Q: The target is 2-iminobutanoate/2-iminopropanoate deaminase from Negativicoccus succinicivorans: MANIITDQAPAAVGPYVQGKTANGWCYVSGQLGLDPATGELPNDAVAQLVQALTNAAAILEAAGLSKEDIVKVTLYITDMGGFQTLNEAYAEFFGATKPARTCVEVSALPKGGAVVVDVIAYDEGAQ

The starting binder is a nanobody: EVQLVESGGGVVQPGGSLRLSCAASGFDIEEYNLYWYRQAAGIERELIASILVNGSTAYVDSVKGRFTISRDNSENTMYLQMNSLRAEDTGLYYCTARPPSSASSKSGRSRRYWGQGTLVTVSS

How does it sit?

A: All structures and effects here are computed, by comparing predicted interfaces, rather than measured. Numbering runs sequentially along each chain, not by an antibody scheme.

Binder Asn33, Tyr35 and Ser101 hydrogen-bond to target Glu61, while binder Asn54 and Ser56 reach target Gln8. In the binder's CDR3 loop, Arg98 and Arg112 form salt bridges with target Asp69 and Asp123, respectively.

Q: The first mutant changes binder Tyr35 to Lys, Arg98 to Gln, Ser105 to Tyr and Lys106 to Phe. Tyr35 and Arg98 also contact target Gly64, Ser105's backbone bonds to target Glu68, and Lys106 has no steady partner. Is this bad news for binding?

A: Yes, predicted binding is far worse. No reliable pose emerges; losing the tyrosine and arginine contacts may be why.

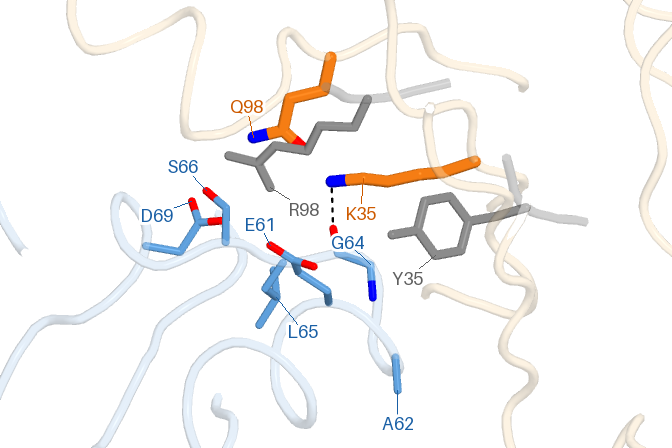
Tyr35 to Lys and Arg98 to Gln near target Glu61, Gly64 and Asp69, with old side chains gray, new ones orange and target residues blue. Only one of the repeated predictions is pictured each time, with dashes for its possible hydrogen bonds; only those that persist from model to model count as bonds in the text.

Q: Consider Asn54 to Thr, Ser104 to Arg and Arg112 to Pro. The originals bond to target Gln8, Glu68 and Asp123, respectively. Worth it?

A: Probably not; binding is predicted to fall sharply. The pose is uncertain, but proline cannot keep the salt bridge and may distort CDR3.

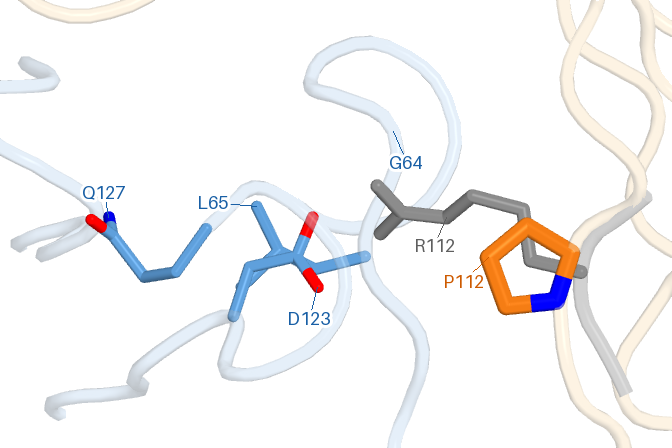
Arg112 to Pro near target Gly64 and Asp123.

Q: Tell me if Ser104 to Thr with Arg112 to Leu, at those same Glu68 and Asp123 contacts, compromises binding.

A: No, predicted binding is about the same, so the starting design stays. Both positions lose their bonds, but binder Arg98 picks up target Asp123, which may compensate.

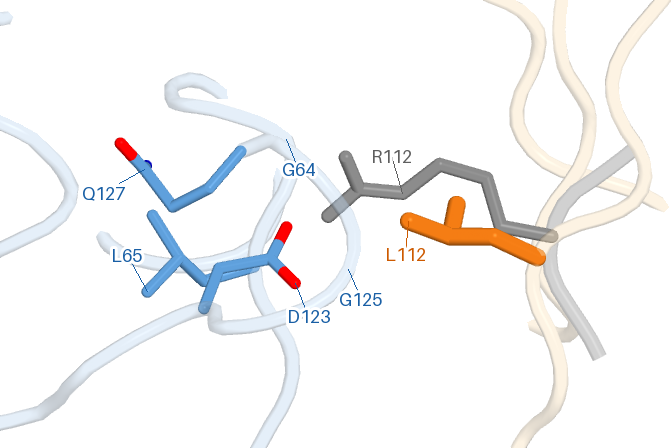
Arg112 to Leu near target Asp123 and Gly125.

Q: In CDR2, binder Ala58 grazes target Ile5, while Lys106 remains unpartnered. After Ala58 to Val and Lys106 to Ser, does the binder attach better?

A: Yes, it is predicted to, and both mutations are kept. Val58 rests against target Ala62, Ser106 brushes target Phe94 through Ala96, and binder Ser50 and Val60 gain contacts, though Ser101 lets go of target Lys67. Valine plausibly fills space that alanine leaves open.

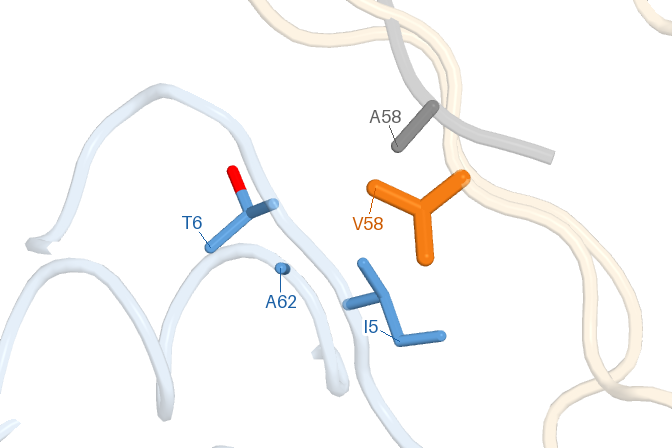
Ala58 to Val near target Ile5, Thr6 and Ala62.

Q: Is Asn54 to Ala with Arg112 to Gln a downgrade from the best design so far? The originals hold target Gln8 and Asp123.

A: Yes, a large predicted downgrade. Ala54 only skims target Gln8, Gln112 has no lasting contact, and binder Asp61 and Arg98 each lose a hydrogen bond. Shedding polar contacts without replacement probably explains it.

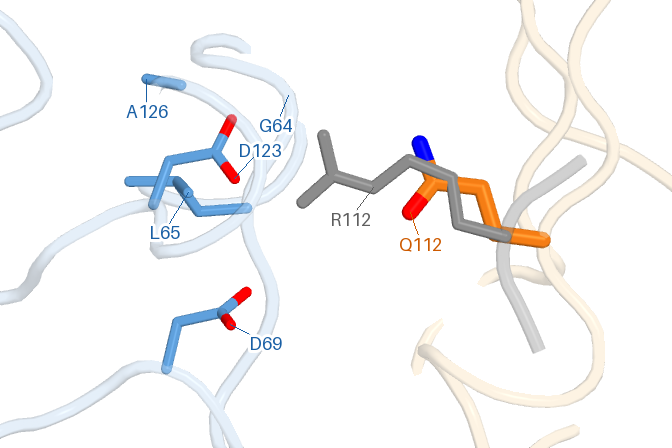
Arg112 to Gln near target Gly64 and Asp123.

Q: Binder Ser104 now lacks a steady partner, and Gly108 lightly touches target Glu68. Do Ser104 to Thr and Gly108 to Thr gain or lose affinity?

A: Neither; predicted affinity is conserved, and they are not kept. Neither threonine adds a contact, which may be why.

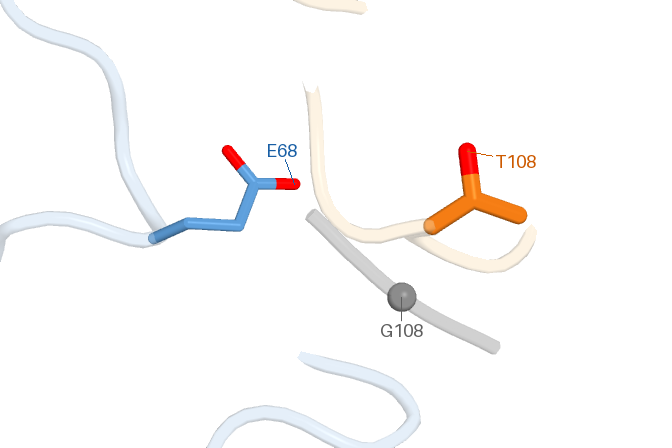
Gly108 to Thr beside target Glu68.

Q: Binder Val58 lies against target Ala62, and Ser101 bonds to target Glu61. Are Val58 to Lys and Ser101 to Met bad news?

A: Yes, modelled binding drops steeply, with no dependable pose. Lysine may fit poorly against a small nonpolar patch, and methionine lacks serine's hydrogen-bonding hydroxyl.

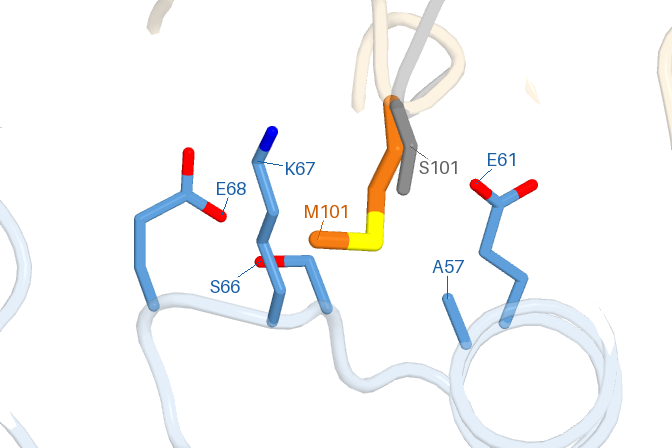
Ser101 to Met, laid onto the earlier design's pose, near target Glu61 and Lys67.

Q: What about Pro99 to Glu, Ser105 to Pro and Ser110 to Arg in CDR3? The first two have no stable contacts, and Ser110 grazes target Ser66 and Glu68. Worth it?

A: Probably, yes. A gain is predicted, and all three carry forward. Arg110 packs against target Glu68 and forms a salt bridge with it, despite the target's positive Lys67 nearby. Pro105 brushes that glutamate, binder Arg109 bonds to its backbone, and Glu99 stays free. Engaging this acidic spot likely helps, though no mutation is isolated.

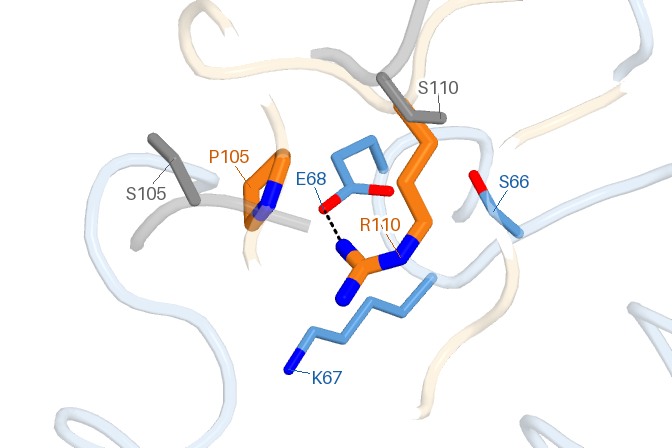
Ser110 to Arg and Ser105 to Pro near target Lys67 and Glu68.

Q: Tell me if Tyr35 to Asn with Pro100 to Thr compromises binding. Tyr35, in CDR1, bonds to the backbone of target Glu61 and covers target Gly64; Pro100 just reaches that glutamate.

A: Yes, predicted binding is severely compromised, and no clear pose remains. Asparagine is probably too short to replace the ring and its hydroxyl, and losing proline may loosen CDR3.

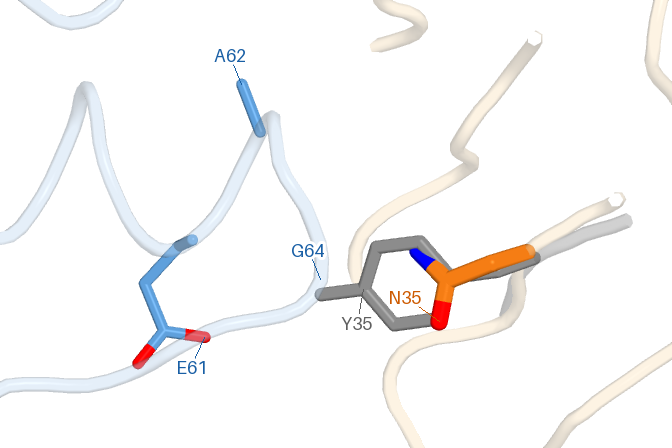
Tyr35 to Asn near target Glu61 and Gly64.

Q: Binder Asn33 bonds to target Glu61, and Arg110 pairs with target Glu68. After Asn33 to Gly and Arg110 to Ser, does the binder attach better?

A: No, it is predicted to attach less well. Gly33 loses the bond. Ser110 hydrogen-bonds to target Ser66 and Glu68, but binder Arg109 loses its bonds to target Glu68 and Asp69. The losses apparently outweigh a new salt bridge from binder Arg98 to target Glu68.

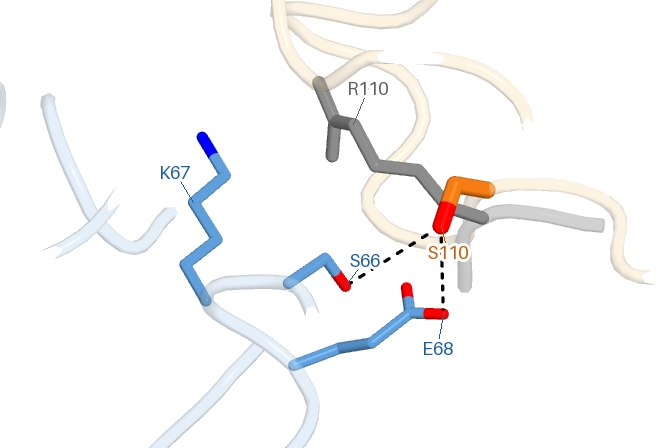
Arg110 to Ser near target Ser66 and Glu68.

Q: Take Tyr35 to Phe, Arg98 to Trp, Ser101 to Arg and Arg109 to Ile. Tyr35 and Ser101 bond to target Glu61, and both arginines pair with target Asp69. Is that a downgrade?

A: Yes, a large one is predicted, without a trustworthy pose. Removing hydroxyls and salt bridges while adding bulk could all contribute.

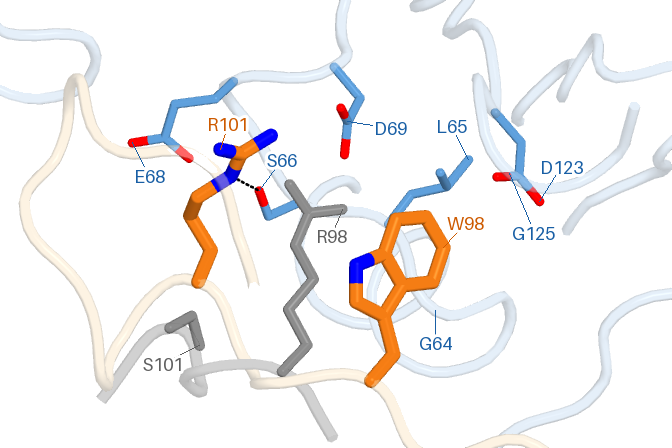
Arg98 to Trp and Ser101 to Arg near target Gly64, Glu68 and Asp69.

Q: Do Ser56 to His, Ser101 to Lys and Arg112 to Tyr gain or lose affinity? The originals bond to target Asp7, Glu61 and Asp123, respectively.

A: The mutant loses much of its predicted affinity. Its placement is unresolved, but larger side chains may not fit where the serines sit.

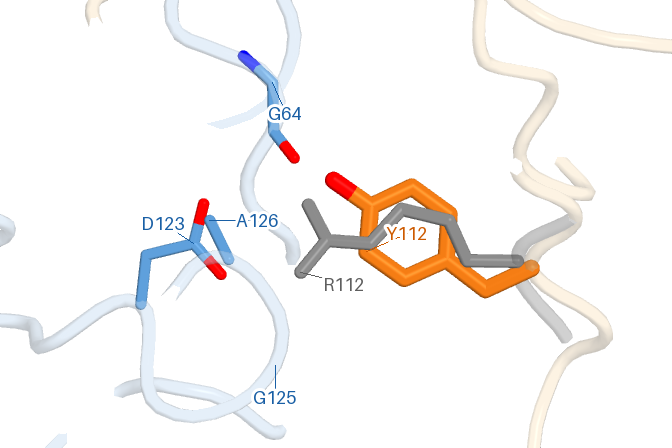
Arg112 to Tyr, laid onto the earlier design's pose, near target Gly64 and Asp123.

Q: Are Pro100 to Tyr, Pro105 to Tyr and Arg109 to Tyr bad news? The prolines skim target Glu61 and Glu68, and Arg109 holds target Glu68 and Asp69.

A: Yes, computed binding is far weaker. Tyr100 and Tyr109 lean on target Glu61 and Glu68, and Tyr105 grazes target Lys67 and Glu92. However, Arg109's salt bridge disappears, as do hydrogen bonds from binder Asn33 and Ser56, suggesting that the rings shift the binder.

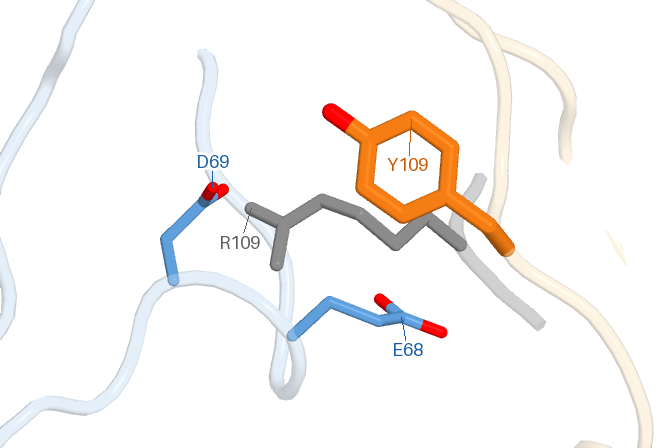
Arg109 to Tyr near target Glu68 and Asp69.

Q: Consider Glu31 to Asn, Arg98 to His, Ala103 to Pro and Ser104 to Gly. Only Arg98 has steady partners, target Gly64 and Asp69. Worth it?

A: Probably, yes. Binding is predicted to improve, making this the best design so far. His98 gives up the salt bridge but keeps the bond to target Gly64's backbone and packs against target Leu65. Gly104's backbone and Ser101 bond to target Lys67, which Pro103 brushes; Asn31 stays free. Proline and glycine may reshape the loop favorably.

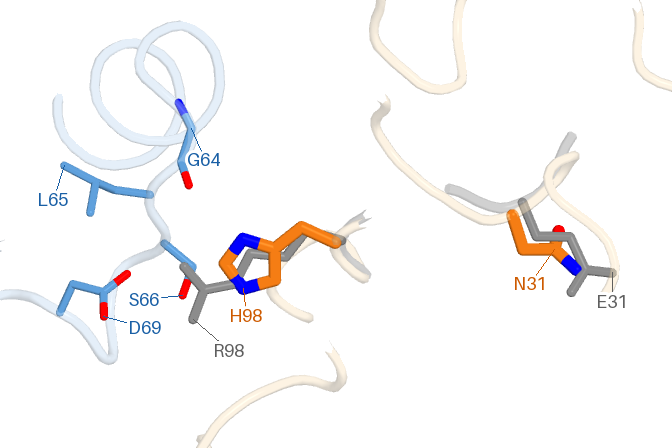
Arg98 to His and Glu31 to Asn, with target Gly64, Leu65 and Asp69.

Q: Tell me if His98 to Arg with Ser107 to Thr compromises binding. His98 contacts target Gly64 and Leu65, and Ser107 grazes target Ala96.

A: No, predicted binding is essentially unchanged, and neither is kept. Arg98 regains target Asp69, while Thr107 sits much as serine does. This suggests that histidine alone does not explain the previous gain.

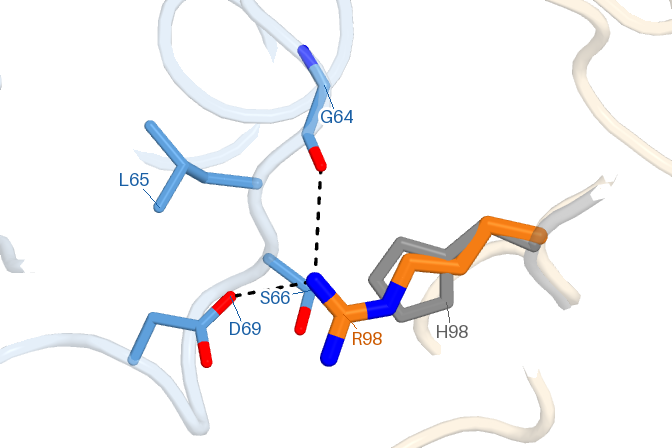
His98 to Arg near target Gly64, Leu65 and Asp69.

Q: Which design is best overall?

A: It combines Glu31 to Asn, Ala58 to Val, Arg98 to His, Pro99 to Glu, Ala103 to Pro, Ser104 to Gly, Ser105 to Pro, Lys106 to Ser and Ser110 to Arg. Its interface is confidently modelled, and its predicted binding is far better than the start's: EVQLVESGGGVVQPGGSLRLSCAASGFDIENYNLYWYRQAAGIERELIASILVNGSTVYVDSVKGRFTISRDNSENTMYLQMNSLRAEDTGLYYCTAHEPSSPGPSSGRRRRYWGQGTLVTVSS

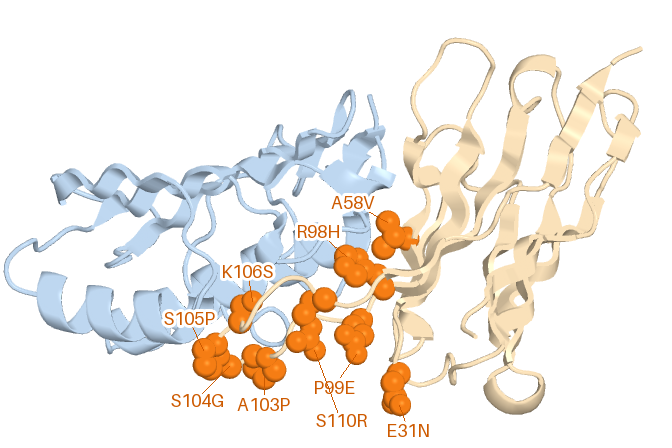
The final complex, with the target pale blue, the binder pale orange and side chains that differ from the start as orange spheres.

Q: What does this target want from a binder?

A: The predictions favor hydrogen-bonding side chains around target Glu61, namely binder Asn33, Tyr35 and a small Ser101. In CDR2, they favor polar Asn54 and Ser56 at target Asp7 and Gln8, and compact, nonpolar Val58 against target Ala62. Binder position 98 accepts histidine or arginine, both bonding to target Gly64's backbone.

Binder arginines 109, 110 and 112 suit the target's acidic Glu68, Asp69, Asp123 and Glu124, although leucine at 112 is tolerated in one mutant. Small Gly104 and Ser106 bring CDR3's backbone within bonding reach of target Lys67, Phe94 and Ala96.

The predictions disfavor replacing Tyr35, enlarging Ser101, crowding CDR3 with aromatic rings or removing polar contacts without compensation. Because the mutations come in groups, each single-position preference remains an inference.